Antibody Fv variants against bleomycin resistance protein

Target, bleomycin resistance protein (residues written without a prefix): MSDALEPALVPELLVTDLDRSIAFWCGLCGFAISYSRPDERFAYIVLGSAHVMLEQVGVGRNWVTSPLQHPLGRGVNFQITVPDSGTLATVLDHAGVELFMQLETKWYRVGEEEAGVQQFLVQDPDGYLVRFQSSAGRRRLGR

Starting Fv (heavy chain H: and light chain L:, each numbered sequentially): VH: QVQLVQSGAEVKKPGASVKVSCKAFGYTFTSYFIHWVRQAPGQGLEWVGWIVPYDGSTNYAQKFQGRVTMTRDTSISTAYMELSRLRSDDTAVYYCARTLHVPLIFGIWGQGTMVTVSS VL: DIQMTQSPSSVSASVGDRVTIACRASESILFLLNWYQQRPGKAPQLLIYAASKLQSGVPSRFSGSGSGTDFTLTINSLQPEDFATYYCQQAYFISATFGGGTKLEIK

Folding the sequences together gives this model.
């Protein structure tokens, strides 16, 4: 019914400086705050159907499993679909953000066609690894 | 040339619905968000909501929740805003706007569609 | 709900004058503020985004400044085409909010 269902999984990222994280995720990457709790240094951010929670360490209730060490999020990465990953990569480059993996297009088989994915990897200010990707269209195999 | 072209003016009675279209030209329709903003005569700008053309997801201002529906047809690069249970204070020019690369920067605006709700 | 307050609501000025328009947010929005110009009978046009960055094609006599809750738009050496209404808009929360507008009129 709803054209956008609330996600069943919403990651919560502990961050060292919420304002710096918002500058990256919202100011550069195009997320917007759905709601926030300033007294707890918490923000819920959204880009299309991608939902992320940001919570600053040391202010409110933090569920920390072990002492945190930079880079945060070791062993986890987030794949996030954006309208145009190439444009986003350019925005990040102009802002002086170094990419973890440069923009590439990968083609994979889907029946008699290939589907293209344009993607790159970048770390947020705390080291959380994000793969931004968008469709590069389809092409037929063998003609 | 990048532009948004909206449907023509509408005159409606209270209680009716109106559906305004916004056709995109000169760019890849699914690569940018579309916002709807209205302006009552002699008044300021009021945000109505947005739609994400690539997946159809929407977000509406609280004031319009339950009365507005935003849709799109990617095959003809067109966004729609439908407002139901119209009241006289819904009389306004309704604009669609395309974003820049960041979804809350309204870089390209349609020409506006006057919707008049009169008893 | 975040409130965006513009002042003054109107200002009269002459060609060549310097005008400053203020916008205040009811809570911090960092630098995520945009400015739009609307000439009579026309759709709004983007002037400035991210508080201080000029949109392509906008004359350098326009400048924006501020962060947090207090922002300003400055027009140096007004031109006849600058007589319009100006709106700020916060880009921090998903539910975009505009200020009430400032009408700039020729004296």
């Amino acid at each position: 019914m709803s054209d956008a269902l609330e996600p069943a999984l919403v990651p919560e990222l502990l961050v060292t400086d919420l304002d710096r994280s918002i500058a990256f995720w919202c100011g550069l990457c195009g997320f917007a705050i759905s709601y926030s709790r300033p007294d707890e240094r918490f923000a819920y951010i959204v880009l299309g159907s991608a939902h992320v929670m940001l919570e600053q360490v040391g202010v409110g209730r933090n569920w920390v499993t072990s002492p945190l060490q930079h880079p945060l999020g070791r062993g986890v990465n987030f794949q996030i679909t954006v309208p145009d990953s190439g444009t986003l990569a350019t925005v990040l480059d102009h802002a002086g953000v170094e990419l973890f993996m440069q923009l590439e297009t990968k083609w994979y088989r889907v029946g008699e066609e290939e589907a293209g994915v344009q993607q790159f990897l970048v770390q947020d200010p705390d080291g959380y690894l994000v793969r931004f990707q968008s469709s590069a269209g389809r092409r037929r195999l063998g003609r | 040339q990048v532009q948004l072209v909206q449907s023509g003016a509408e005159v409606k009675k209270p209680g009716a619905s109106v559906k305004v279209s916004c056709k995109a030209f000169g760019y890849t329709f699914t690569s940018y968000f579309i916002h709807w903003v209205r302006q009552a005569p002699g008044q300021g700008l009021e945000w109505v909501g947005w739609i994400v053309p690539y997946d159809g997801s929407t977000n509406y201002a609280q004031k319009f929740q339950g009365r507005v529906t935003m849709t799109r047809d990617t095959s003809i690069s067109t966004a729609y805003m439908e407002l139901s249970r119209l009241r006289s204070d819904d009389t306004a020019v309704y604009y669609c706007a395309r974003t820049l690369h960041v979804p809350l920067i309204f870089g390209i605006w349609g020409q506006g569609t006057m919707v008049t709700v009169s008893s | 709900d975040i409130q965006m307050t513009q002042s003054p609501s109107s200002v009269s000025a002459s060609v060549g004058d310097r005008v400053t328009i203020a916008c205040r947010a009811s809570e911090s929005i960092l630098f995520l503020l945009n400015w739009y110009q609307q000439r009579p009978g026309k759709a709004p046009q983007l002037l400035i985004y991210a508080a201080s960055k000029l949109q392509s094609g906008v004359p350098s006599r326009f400048s924006g400044s501020g962060s947090g809750t207090d922002f300003t738009l400055t027009i140096n050496s007004l031109q006849p085409e600058d007589f319009a209404t100006y709106y700020c808009q916060q880009a921090y929360f998903i539910s975009a909010t505009f200020g009430g507008g400032t009408k700039l009129e020729i004296k």

All structures and changes in binding here are predicted, not measured.

The first step pairs L:p.Leu32Phe with L:p.Phe93His. If both were made, binding would probably be much improved, and this variant becomes the running best. In CDR-L1, L:Leu32 only grazes Cys26 and Gly27, whereas L:Phe32 rests against both and against Ile22, so the ring seems to cover this target helix better. In CDR-L3, L:His93 keeps the old contact with Ile33, while L:Ile94 loses Val46. This step alone cannot divide the credit between the replacements.

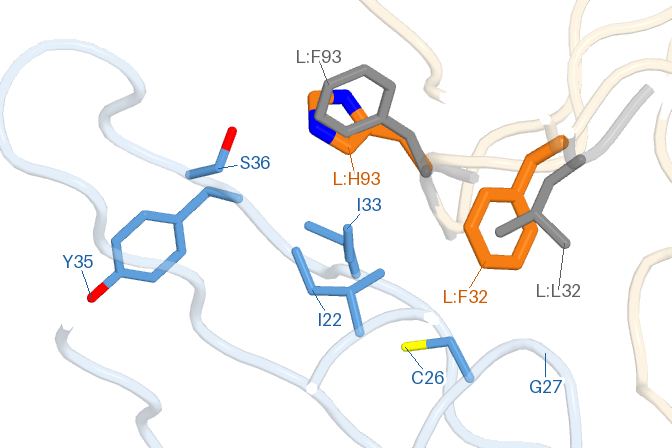
L:p.Leu32Phe and L:p.Phe93His near Ile22, Cys26, Gly27 and Ile33, with old side chains gray, new ones orange and target residues blue. Dashes in these pictures mark polar contacts in a single prediction; the text follows the consensus of the predictions, so the two can differ.

Provided L:p.Phe32Gly and L:p.Tyr92Phe are present, the binder's hold is predicted to loosen sharply. No reliable placement emerges for the Fv, so the new contacts are unknown. Glycine removes the ring lying on the helix, and phenylalanine takes the hydroxyl from a CDR-L3 residue that touches Ile22 and Ile33. Either loss could contribute.

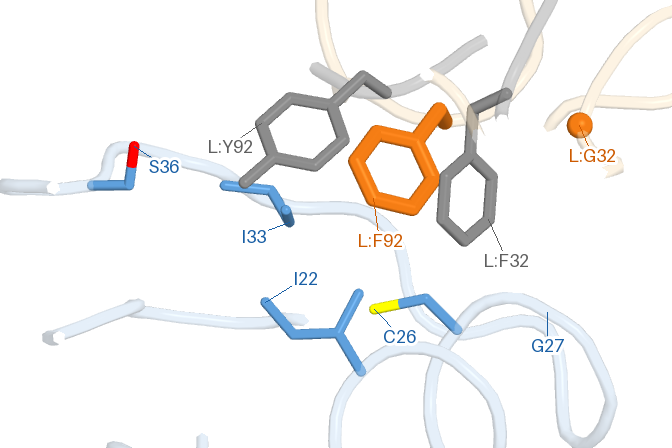
L:p.Phe32Gly and L:p.Tyr92Phe with target residues Ile22, Cys26, Gly27 and Ile33.

Once H:p.Ser31Leu is introduced in CDR-H1, the modelled interaction weakens. H:Ser31 hydrogen-bonds to Asp84 in a target loop. Leucine lies against Pro83 and Asp84 but cannot form that bond, and H:Tyr54 loses its contact with Pro83. A greasy side chain is probably a poorer neighbour for the carboxylate.

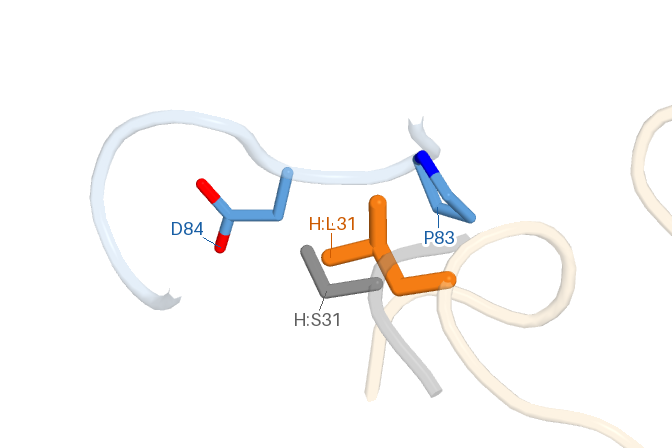
H:p.Ser31Leu beside target residues Pro83 and Asp84.

Variant H:p.Phe33Tyr, also in CDR-H1, shows a computed gain in affinity and is carried forward. H:Phe33 merely brushes Leu47 and Pro83, while tyrosine hydrogen-bonds to the backbone of Gly48. The added hydroxyl plausibly anchors a loosely held ring to this target loop. The gain comes even though H:Ser31 lets go of Asp84 and H:Tyr54 draws back from Thr81.

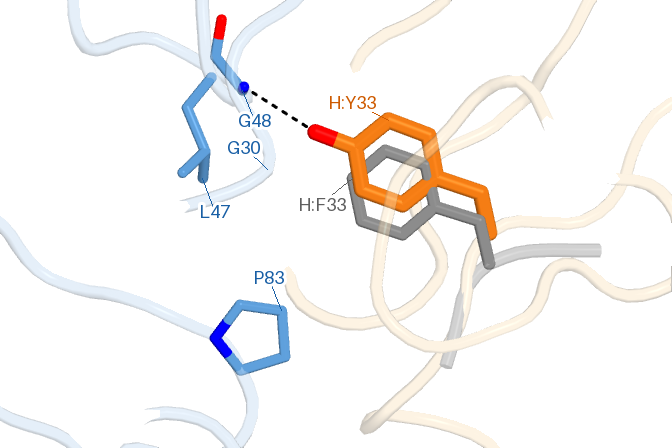
H:p.Phe33Tyr with target residues Leu47, Gly48 and Pro83.

Prediction places H:p.His101Ser, in CDR-H3, below the running best. H:His101 leans on Val91 in a target helix, but serine only skims Thr87 and Val91. It is probably too short to fill the space, and the renewed contact of H:Tyr54 with Thr81 does not make up the difference.

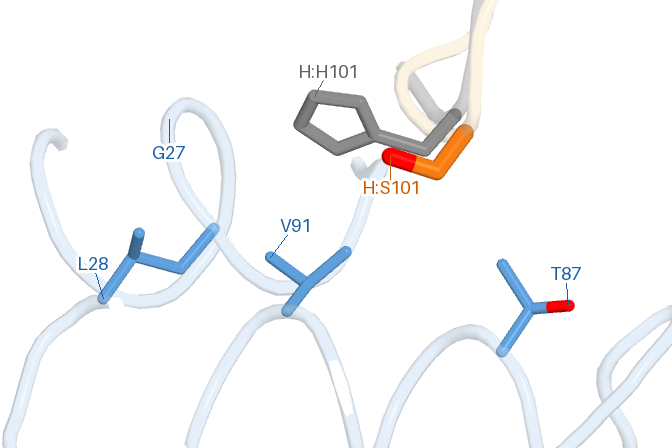
H:p.His101Ser with target residues Leu28, Thr87 and Val91.

With H:p.Tyr33Phe and H:p.Tyr54Ala together, binding is expected to fall far below that of the running best. H:Phe33 settles on Pro83 without the bond to Gly48. In CDR-H2, alanine gives up the light touches of H:Tyr54 on Leu47, Gly48, Thr81 and Pro83. Elsewhere, L:Tyr92 loses Ile22 and L:His93 loses Ser34, although H:Ser31 regains Asp84 and L:Tyr92 regains a backbone bond to Ile33. The missing hydroxyl at H:33 probably explains part of the drop, but the alanine's share is not isolated.

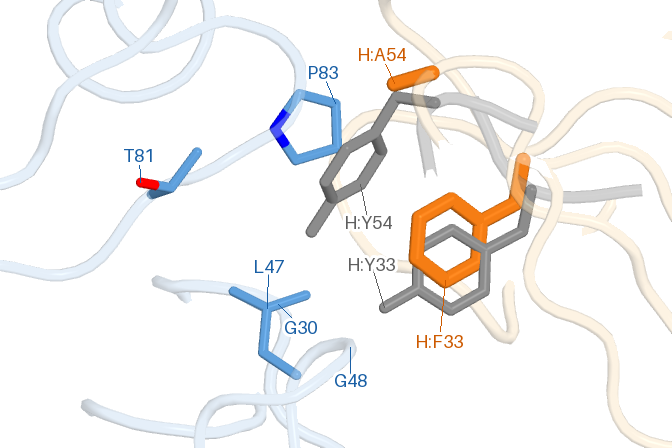
H:p.Tyr33Phe and H:p.Tyr54Ala with target residues Leu47, Gly48, Thr81 and Pro83.

If L:p.His93Phe were made, binding would probably be compromised. In the running best, L:His93 sits against Ser34 and hydrogen-bonds to its backbone. Phenylalanine contacts Ile33 instead, and its ring has no polar atom to offer this target strand. The bonds from H:Ser31 to Asp84 and from L:Tyr92 to Ile33 return without offsetting the loss, which suggests that histidine's polarity is useful here.

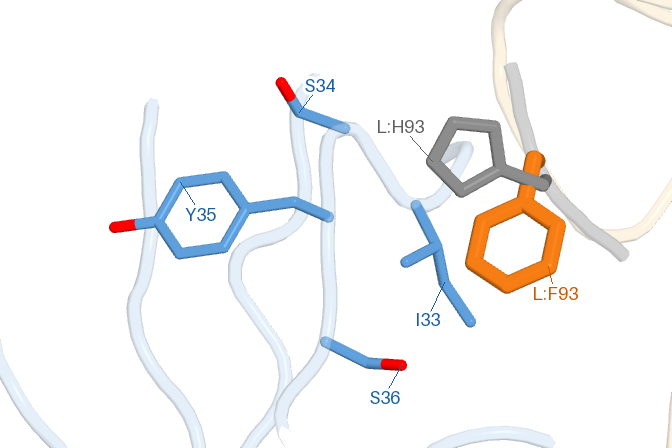
L:p.His93Phe along target residues Ile33 to Ser36.

With H:p.Tyr33Ser and L:p.His93Trp present, the binder's hold is expected to loosen greatly. The complex is too uncertain for contacts to be read. Serine is probably too short to reach Gly48, and tryptophan may be too bulky where histidine meets Ser34, but the two effects cannot be separated.

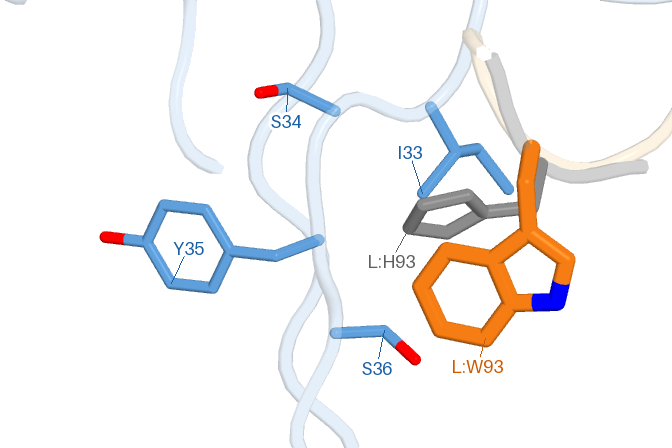
L:p.His93Trp along target residues Ile33 to Ser36.

Once L:p.Phe32Met is introduced, the predicted interaction weakens markedly. Methionine meets the same Ile22, Cys26 and Gly27, while L:Tyr92 gains a backbone bond to Ile33 and L:Ile94 reaches Val46. The contacts therefore do not explain the loss. One possibility is that a rigid, flat ring fits the shallow helix surface at Gly27 better than a flexible chain does.

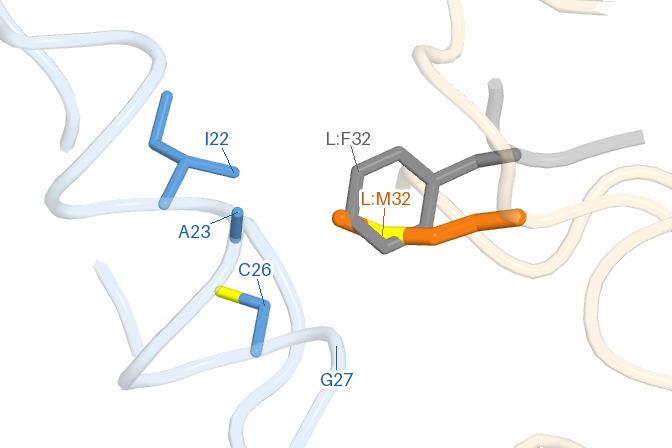
L:p.Phe32Met with target residues Ile22, Ala23, Cys26 and Gly27.

The variant combining H:p.Tyr54Arg and H:p.Ser57Arg shows a large loss in computed affinity. Beforehand, H:Tyr54 touches the target only lightly and H:Ser57 makes no lasting contact. Afterwards, the Fv has no dependable position on the target. Two long, positively charged side chains may crowd this edge of the interface or disturb CDR-H2, though neither can be singled out.

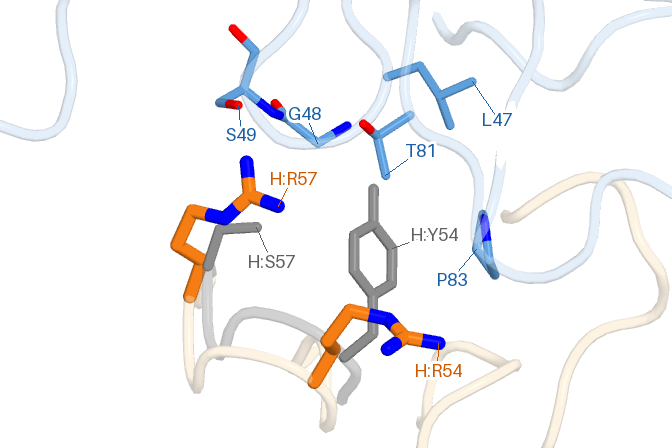
H:p.Tyr54Arg and H:p.Ser57Arg with target residues Leu47, Gly48, Ser49, Thr81 and Pro83.

Prediction places H:p.Val102Leu above the running best, which it now replaces. In CDR-H3, H:Val102 contacts the loop residue Gly30, whereas leucine reaches Gly27 and Leu28 on the helix that L:Phe32 also covers. The longer branched chain probably extends that nonpolar patch. Meanwhile, L:His93 leaves Ser34 and hydrogen-bonds to Ser36.

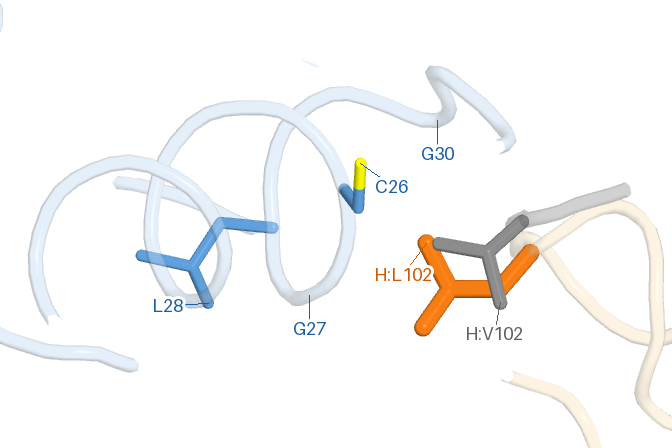
H:p.Val102Leu with target residues Gly27, Leu28 and Gly30.

For the L:p.Phe32Leu variant, binding is expected to decrease steeply relative to the running best. Close packing on Ile22, Cys26 and Gly27 dwindles to glancing contact. L:His93 also switches from Ser36 back to the Ser34 backbone, and L:Tyr92 recovers its backbone bond to Ile33. This step isolates L:32 and suggests that the ring supplied much of the first step's gain.

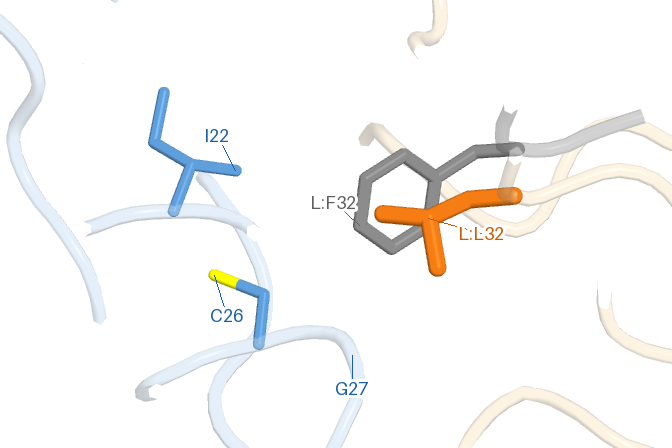
L:p.Phe32Leu with target residues Ile22, Cys26 and Gly27.

If H:p.Leu102Tyr were made, binding would probably suffer. Leucine's fit against Gly27 and Leu28 gives way to faint contact with Cys26 and Gly27, and L:Ile94 no longer packs against Ile33. A new hydrogen bond from H:His101 to the Leu28 backbone does not compensate. Tyrosine appears too large or too flat for this spot.

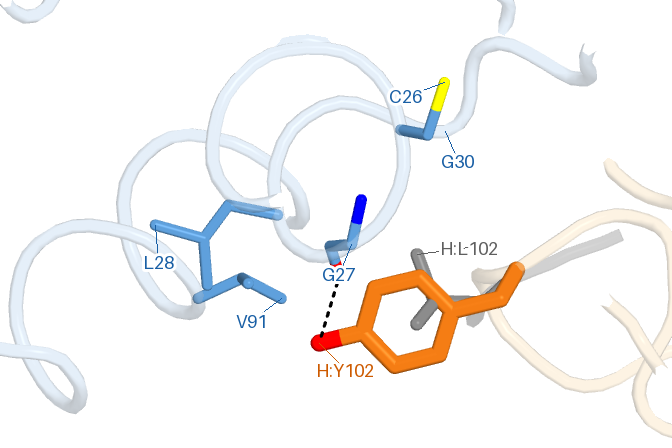
H:p.Leu102Tyr with target residues Cys26, Gly27, Leu28 and Gly30.

Provided H:p.His101Ile and L:p.Phe32Leu are both present, the modelled hold loosens severely, and no trustworthy arrangement of the complex is found. The replacements remove the rings that lay on Val91 and on Ile22, Cys26 and Gly27. Leucine at L:32 is very costly by itself, so the isoleucine's effect remains unknown.

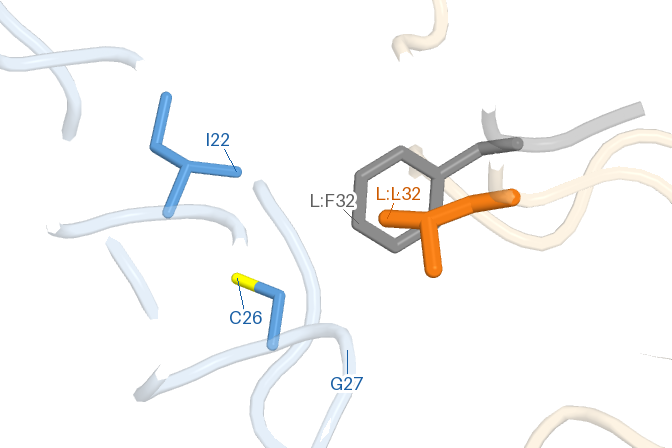
L:p.Phe32Leu facing target residues Ile22, Cys26 and Gly27.

The best design overall carries L:p.Leu32Phe, L:p.Phe93His, H:p.Phe33Tyr and H:p.Val102Leu. It is predicted to bind far better than the start, and its interface is modelled with confidence.

Final Fv: VH: QVQLVQSGAEVKKPGASVKVSCKAFGYTFTSYYIHWVRQAPGQGLEWVGWIVPYDGSTNYAQKFQGRVTMTRDTSISTAYMELSRLRSDDTAVYYCARTLHLPLIFGIWGQGTMVTVSS VL: DIQMTQSPSSVSASVGDRVTIACRASESILFFLNWYQQRPGKAPQLLIYAASKLQSGVPSRFSGSGSGTDFTLTINSLQPEDFATYYCQQAYHISATFGGGTKLEIK

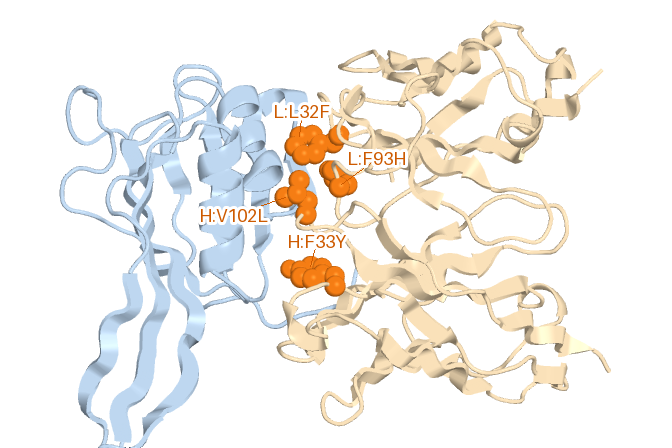
The final complex, with the target pale blue, the binder pale orange and side chains that differ from the start as orange spheres.

The predictions favor a binder that covers the target helix from Asp19 to Leu28 with well-fitted nonpolar side chains. The clearest preference is for phenylalanine at L:32, followed by leucine at H:102. L:Leu30 and L:Phe31 also line this helix, and H:Pro103 meets Gly30, though none of these three is varied. Along the strand from Ala32 to Ser36, L:Tyr92 and L:Ile94 supply packing, L:Ile94 pairs its backbone with Ile33, and L:93 does best with a hydrogen-bonding histidine. Histidine is also favored over serine at H:101, against Val91. Tyrosine is favored at H:33, although its bond to Gly48 is not among the final model's contacts.

The predictions argue against leucine or methionine at L:32, phenylalanine at L:93, tyrosine at H:102 and leucine at H:31, as well as paired arginines at H:54 and H:57.